# Editing a minibinder against BolA

The target was the transcriptional regulator BolA from Gammaproteobacteria, and the starting design was an 83-residue helical minibinder.

Target sequence: MTQDDMALHNQQRMETLKARLTAALSPAQLNIIDDSQHHAGHASAKGGAHFTIEITSTAFQGKTLVQQHRLVYEAAGDLMDSEIHALSIRSKAG

Starting design: PSRDELIEEIARRFRIDPDLMRFMVRRPPDFTGRRTAKAVLREYARENGYPEEEEGAEDLGDDGMDEEEFEEFLRALREVRAQ

Predicted complex (target, then binder):
Amino acid sequence: MTQDDMALHNQQRMETLKARLTAALSPAQLNIIDDSQHHAGHASAKGGAHFTIEITSTAFQGKTLVQQHRLVYEAAGDLMDSEIHALSIRSKAG
Amino acid sequence: PSRDELIEEIARRFRIDPDLMRFMVRRPPDFTGRRTAKAVLREYARENGYPEEEEGAEDLGDDGMDEEEFEEFLRALREVRAQ
Repeated sequence: MTQDDMALHNQQRMETLKARLTAALSPAQLNIIDDSQHHAGHASAKGGAHFTIEITSTAFQGKTLVQQHRLVYEAAGDLMDSEIHALSIRSKAG
Repeated sequence: PSRDELIEEIARRFRIDPDLMRFMVRRPPDFTGRRTAKAVLREYARENGYPEEEEGAEDLGDDGMDEEEFEEFLRALREVRAQ
């Protein structure tokens, strides 16, 4: 599998994740960063992607940081089973 | 498995950010459970630029973990620290 094939595959994972977060959380701001190359020598070699999510949503109002993270994990759903190895989450109420 | 790999596995299991998990591993609660965990979460928010929760907004009972899950979380945290 070439580097171009992996980049396209990660772009498809990212687009799916963005669609799920948008549908579940209606974010005012959403940015997803592919961190897989920064972790390439570790767990990402096991076939999963590493993403950082920057997300602002009114769904987070009145929720603790752990509750906000769990909402993001729920929206990602079965992507966490094999497609995504790690999510770093930067969430804000808004 | 390395300590970082264990941390990522536990973060995925309990559905929290691995950076938060790393922070908790380095600053373990004294042994009091939810009140100490809440203080650690507040400290993490301060260091990382999230809004701090208001004073008086308190109880980690609404954190999405029931008592059984929280005890499992604390056990996993202690096992990572023992590595």

All structures and outcomes here were computed, and none rests on a binding measurement.

The binder's first helix and following loop lay across a target helix and a neighbouring strand. Binder R12 contacted target M80 and H85, while binder residues 14 to 17 ran along target V66, H69, R70 and Y73, with D17 also reaching target I89. Binder Y44 and Y50 rested on target L65, and binder E69 formed a salt bridge with target R70.

Each variant was made from the best design so far, the incumbent, and compared with it.

## E5S and E69D

Binder E5, in helix 1, had no steady target contact, while E69, in helix 4, paired with target R70. The pair was flagged for a large predicted affinity loss. No reliable complex emerged. The shorter aspartate may have failed to reach the arginine, but the two edits were not separated.

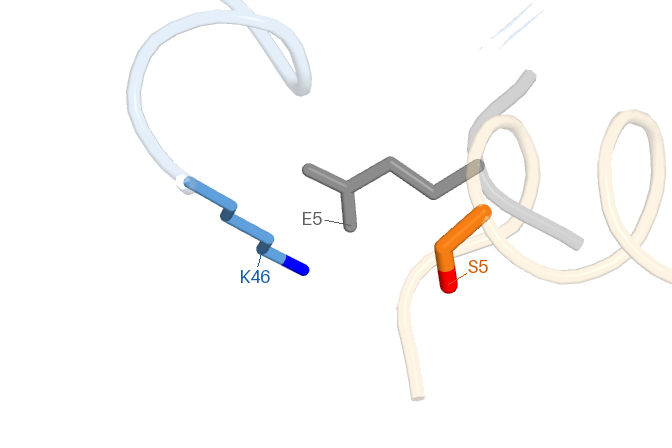
E5S near target K46, overlaid on the earlier pose, with the old side chain gray, the new one orange and target residues blue. The close-ups each come from a single predicted structure, whose polar contacts are dashed; some don't hold up in repeat predictions, and the text doesn't count them.

## P18V

Binder P18, at the start of helix 2, only grazed target L87. With valine, predicted binding improved greatly, and this variant became the incumbent.

V18 formed a backbone-to-backbone hydrogen bond with target L87 and packed against L87 and S88. Proline lacks an amide hydrogen, so replacing it plausibly let the backbone pair with the target strand. Helix 1 also gained contacts with target Y73, H85 and A86.

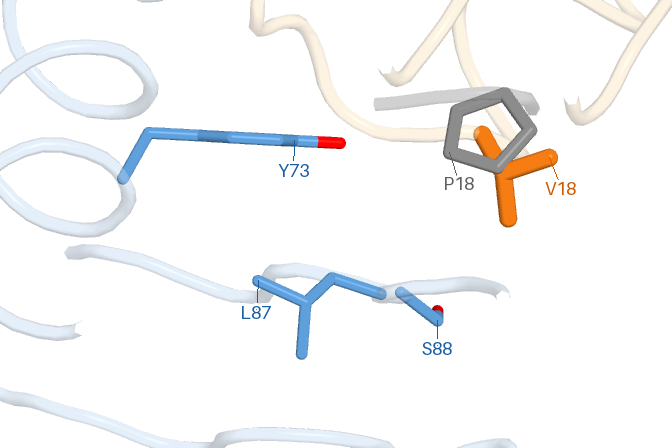
P18V with target Y73, L87 and S88.

## E54D

Binder E54 sat in a loop without steady target contact. In the modelled complex, shortening it was an affinity-neutral change, and the incumbent stayed. D54 found no partner either, and binder L41 left target V66 at no evident cost.

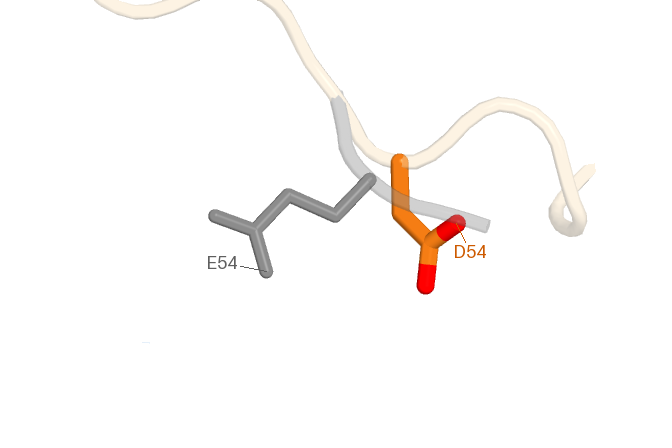
E54D, with no target residue near enough to draw.

## E8A

Binder E8, in helix 1, hydrogen-bonded to target H85 and lay against H85 and A86. The affinity predicted for E8A roughly equalled the incumbent's, so the edit was not kept. Alanine still touched target H85, and binder V18 picked up target A86. The glutamate's hydrogen bond appeared dispensable.

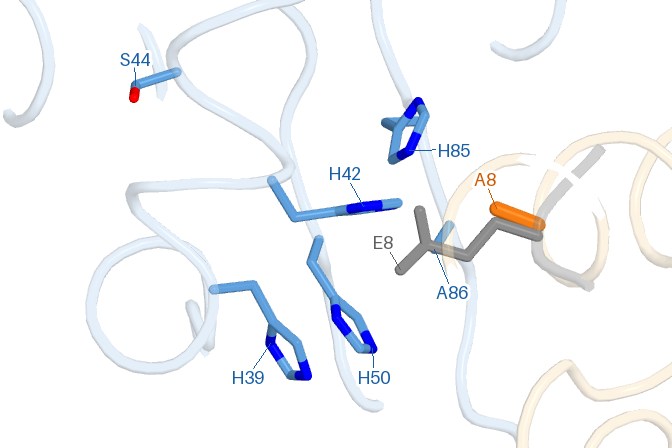
E8A with target H39, H42, S44, H50, H85 and A86.

## E69K

This edit reversed the charge of binder E69, the partner of target R70. The prediction flagged a steep affinity loss, and the model could not place the binder with confidence. Lysine probably turned an attraction into a repulsion, making this direct evidence for the importance of E69.

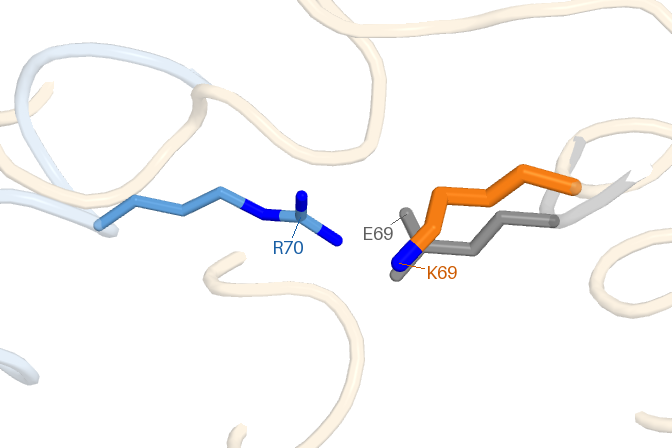
E69K with target R70, overlaid on the earlier pose.

## R12N and E69D

Binder R12 lay against target M80 and H85, hydrogen-bonding to the histidine's side chain and backbone, while E69 held target R70. Predicted binding was much weaker than the incumbent's.

N12 only brushed its surroundings, and D69 had no steady partner. Both replacements were probably too short, and new loop contacts with target T64 and L65 did not compensate.

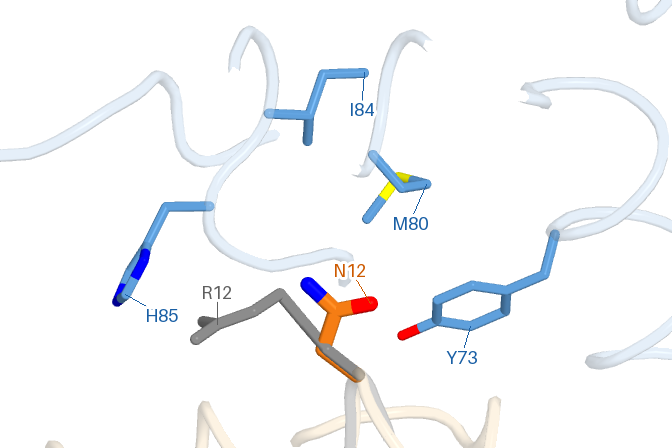
R12N with target Y73, M80, I84 and H85.

## A11E and L41I

Binder A11, in helix 1, bonded through its backbone to target Y73, and L41, in helix 3, touched target V66. Together the edits were strongly affinity-reducing in the model, leaving no dependable pose. A carboxylate may have fitted poorly in alanine's space, or the branched isoleucine may have disturbed its helix.

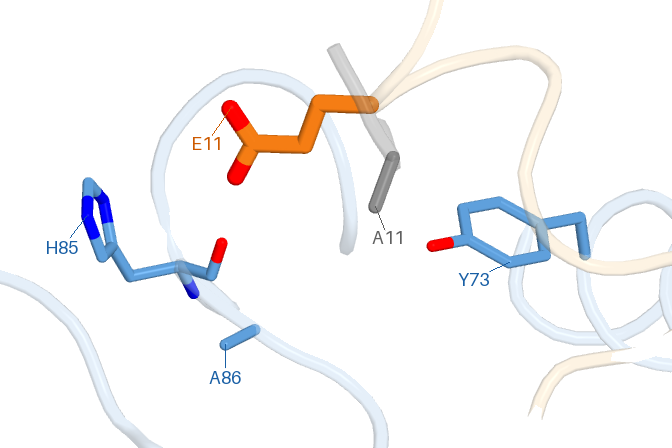
A11E with target Y73, H85 and A86, overlaid on the earlier pose.

## E8M and L20K

Binder E8 contacted target H85 and A86, and L20, in helix 2, rested on target H69. The expected affinity trailed the incumbent's by a wide margin, and the binding mode was uncertain. Since position 8 had tolerated alanine, the new charge at 20 was the likelier culprit, though neither edit was tested alone.

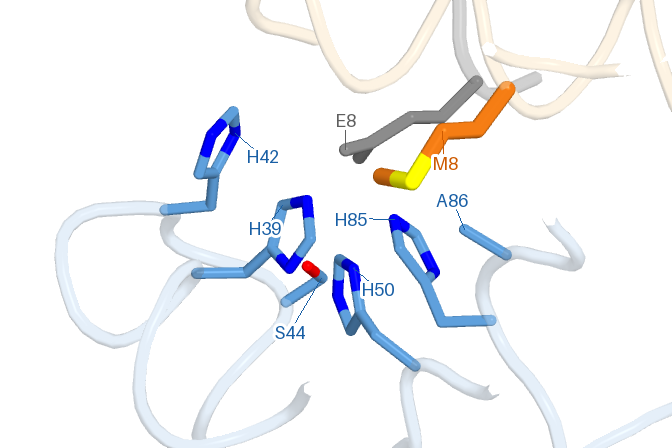
E8M with target H39, H42, S44, H50, H85 and A86, overlaid on the earlier pose.

## E8Y and L20T

The same binder positions, facing target H85, A86 and H69, received tyrosine and threonine. This variant drew a flag for a predicted affinity loss.

Y8 kept the packing without the hydrogen bond, and T20 made only glancing contact with target L65 and H69. Binder D17 also lost its bond to target I89. The smaller, polar threonine may have supported that region less well than leucine.

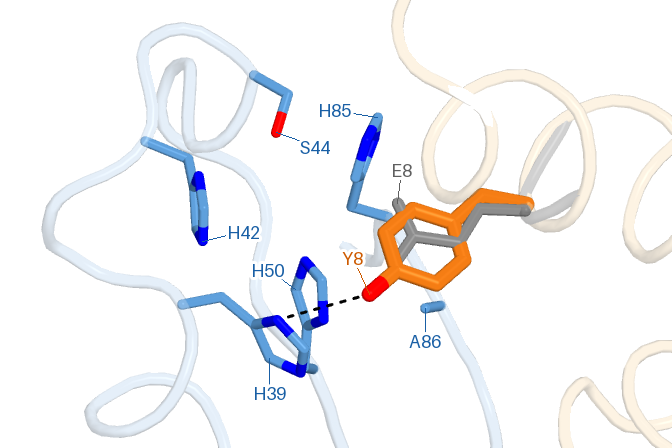
E8Y with target H39, H42, S44, H50, H85 and A86.

## D17L

Binder D17, in the loop before helix 2, bonded through its backbone to target H69 and through its side chain to the backbone of target I89. It also touched target S88. Binding was predicted to weaken sharply, and no credible complex was found. Leucine is similar in size but cannot accept a side-chain hydrogen bond, so it probably left the target backbone without a partner.

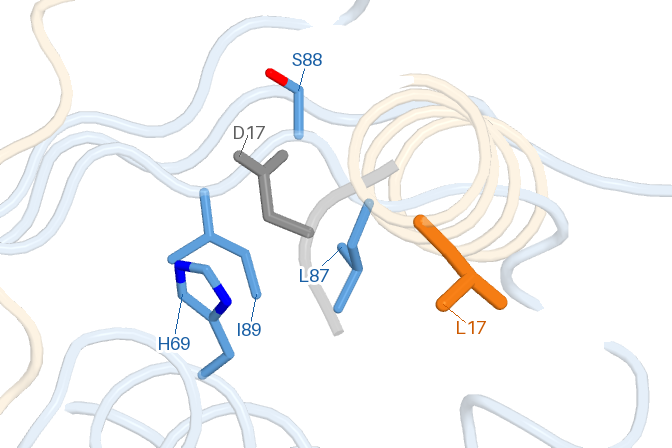
D17L with target H69, L87, S88 and I89, overlaid on the earlier pose.

## E54D and E55V

Neither of these binder loop glutamates had a steady target contact. In the computed complex, the pair was an affinity-enhancing change, and the variant became the incumbent.

D54 now packed against target L65, paired backbones with it and hydrogen-bonded to target Q68, while V55 merely skimmed target T64. Because E54D alone had been neutral, valine may have helped the loop settle where aspartate could engage. Whether E55V would suffice alone was untested.

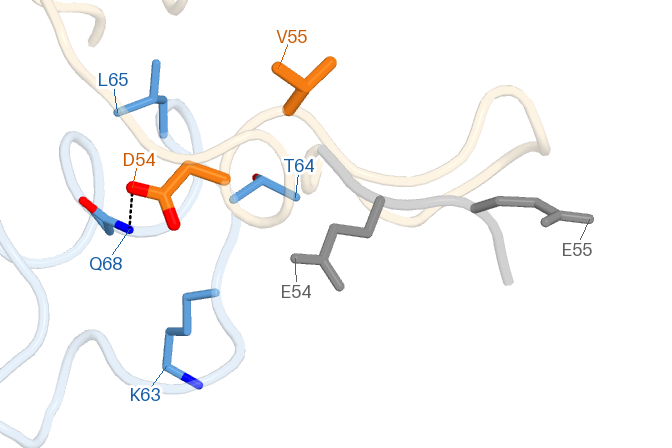
E54D and E55V with target K63, T64, L65 and Q68, the old binder overlaid on the new pose.

## F14L and D19N

Binder F14, ending helix 1, bonded through its backbone to target R70, and D19, in helix 2, bonded to target S88. The predicted affinity fell far short of the incumbent's.

Both bonds survived, so the local contacts did not explain the result. Elsewhere, the binder lost contacts with target Q67, Q68 and R70, perhaps reflecting a shift in its fold.

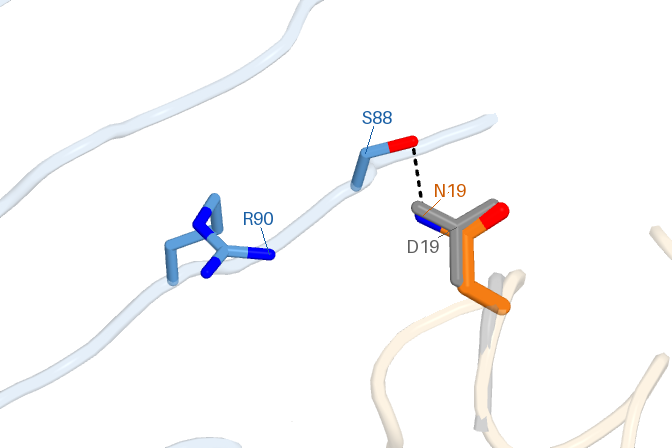
D19N with target S88 and R90.

## D4E and D54A

Binder D4, in helix 1, touched target H42, while D54 engaged target L65 and Q68. The flag on this pair was a predicted loss of affinity.

E4 scarcely reached target H42. A54 kept both interactions with target L65 but had no side-chain acceptor for Q68. Either missing contact could have contributed.

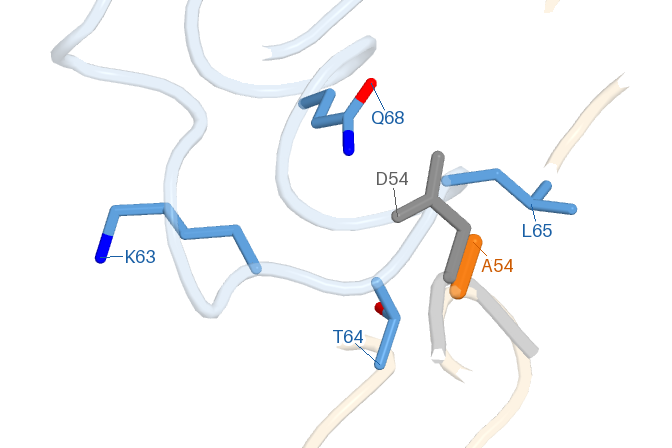
D54A with target K63, T64, L65 and Q68.

## V18E and D54E

Binder V18 and D54 each paired backbones with and packed against a target leucine, L87 and L65 respectively. With glutamate at both, modelled binding was greatly weakened.

E18 kept its backbone bond but lost its packing. E54 bonded to target Q68 but let go of L65. Long, charged side chains seemed ill suited to these leucine surfaces.

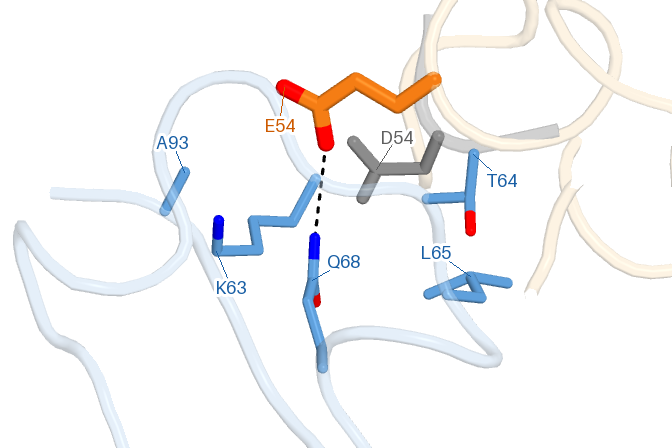
D54E with target K63, T64, L65, Q68 and A93.

## A11W and V18F

Binder A11 bonded to target Y73, and V18 lay on target L87 and S88. Placing aromatic rings at both was predicted to be a strongly affinity-reducing change.

W11 spread across target Y73, M80 and I84 through L87. F18 kept its backbone bond, but its packing moved to target H50 and A86. Binder R12 lost its bond to the target H85 backbone and took other partners. Despite the broad contact, the rings probably crowded a close fit.

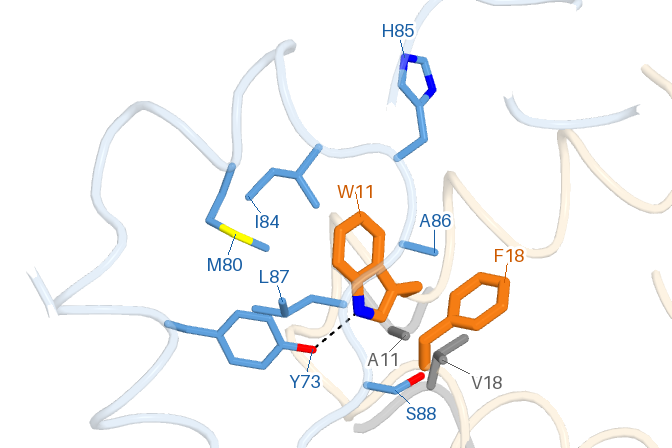
V18F and A11W with target Y73, M80, I84, H85, A86, L87 and S88.

## R12Q and E69D

Binder R12 spanned target M80 and H85, and E69 paired with target R70. The computed affinity lagged far behind the incumbent's.

Q12 packed and bonded at target M80 but lost H85, while D69 again lacked a steady partner. Reach was probably the problem, although these edits were not tried separately.

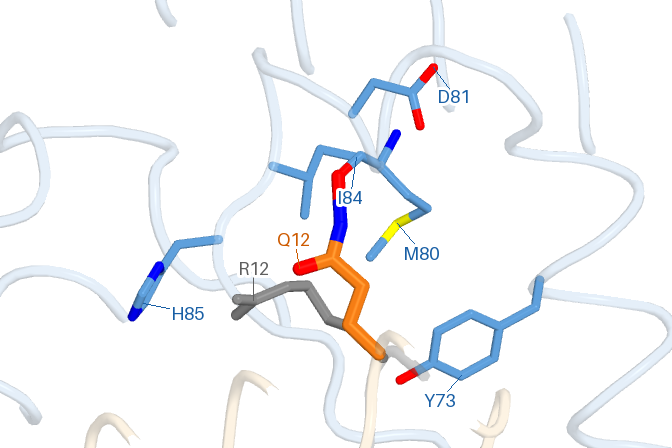
R12Q with target Y73, M80, D81, I84 and H85.

## D17E and Y50M

Binder D17 bridged target H69 and I89, and Y50, in a loop, rested on target L65. The model flagged a large affinity loss.

E17 still bonded to target I89 but lost the backbone bond to H69, and M50 hardly touched target L65. The extra methylene may have displaced the loop, while methionine lacked tyrosine's broad face.

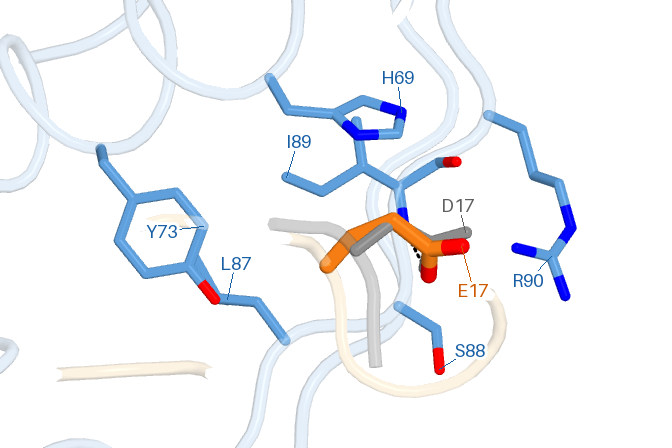
D17E with target H69, Y73, L87, S88, I89 and R90.

## E8A on the P18V, E54D, E55V background

Binder E8 bonded to target H85 and touched A86. With alanine, predicted binding was essentially unchanged, and the incumbent stayed. A8 rested on target H85, again suggesting that the hydrogen bond added little.

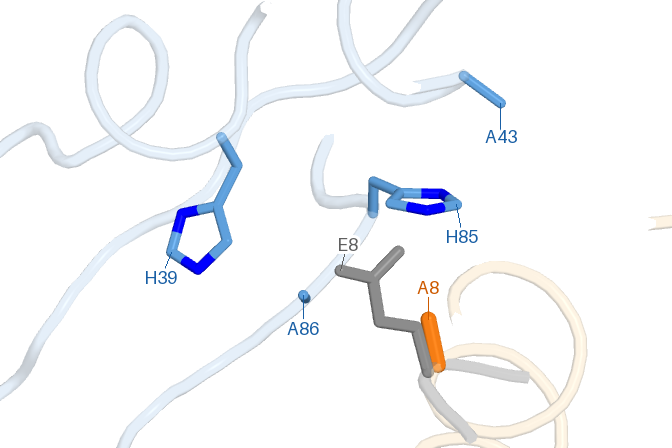
E8A with target H39, A43, H85 and A86.

## What this target wants from a binder

The best design carried P18V, E54D and E55V. Its interface was confidently modelled, and its predicted binding was far better than the starting design's.

Final design: PSRDELIEEIARRFRIDVDLMRFMVRRPPDFTGRRTAKAVLREYARENGYPEEDVGAEDLGDDGMDEEEFEEFLRALREVRAQ

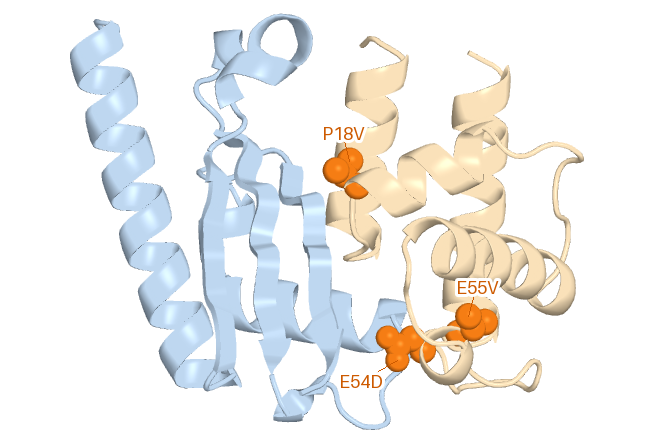
The final complex, with the target pale blue, the binder pale orange and the changed side chains as orange spheres.

The predictions favored a binder that met the target strand closely. Binder position 18 did best with a compact hydrophobic residue able to pair backbones with target L87, and position 17 with aspartate, bridging target H69 and I89. Binder E69 supplied a long acidic partner for target R70. Single edits supported all three choices.

Evidence from paired edits favored a long arginine at binder position 12 for target M80 and H85, a small residue at 11, and aspartate with valine at 54 and 55 beside target L65 and Q68. It also argued for retaining binder F14, D19, L20 and Y50. Position 8 accepted either glutamate or alanine.

The predictions disfavored proline at binder position 18, leucine at 17 and a positive charge at 69. Less certainly, they warned against shortening 12 or 69 and against bulk or charge at 11 and 18, where extra contact did not make up for a disturbed fit.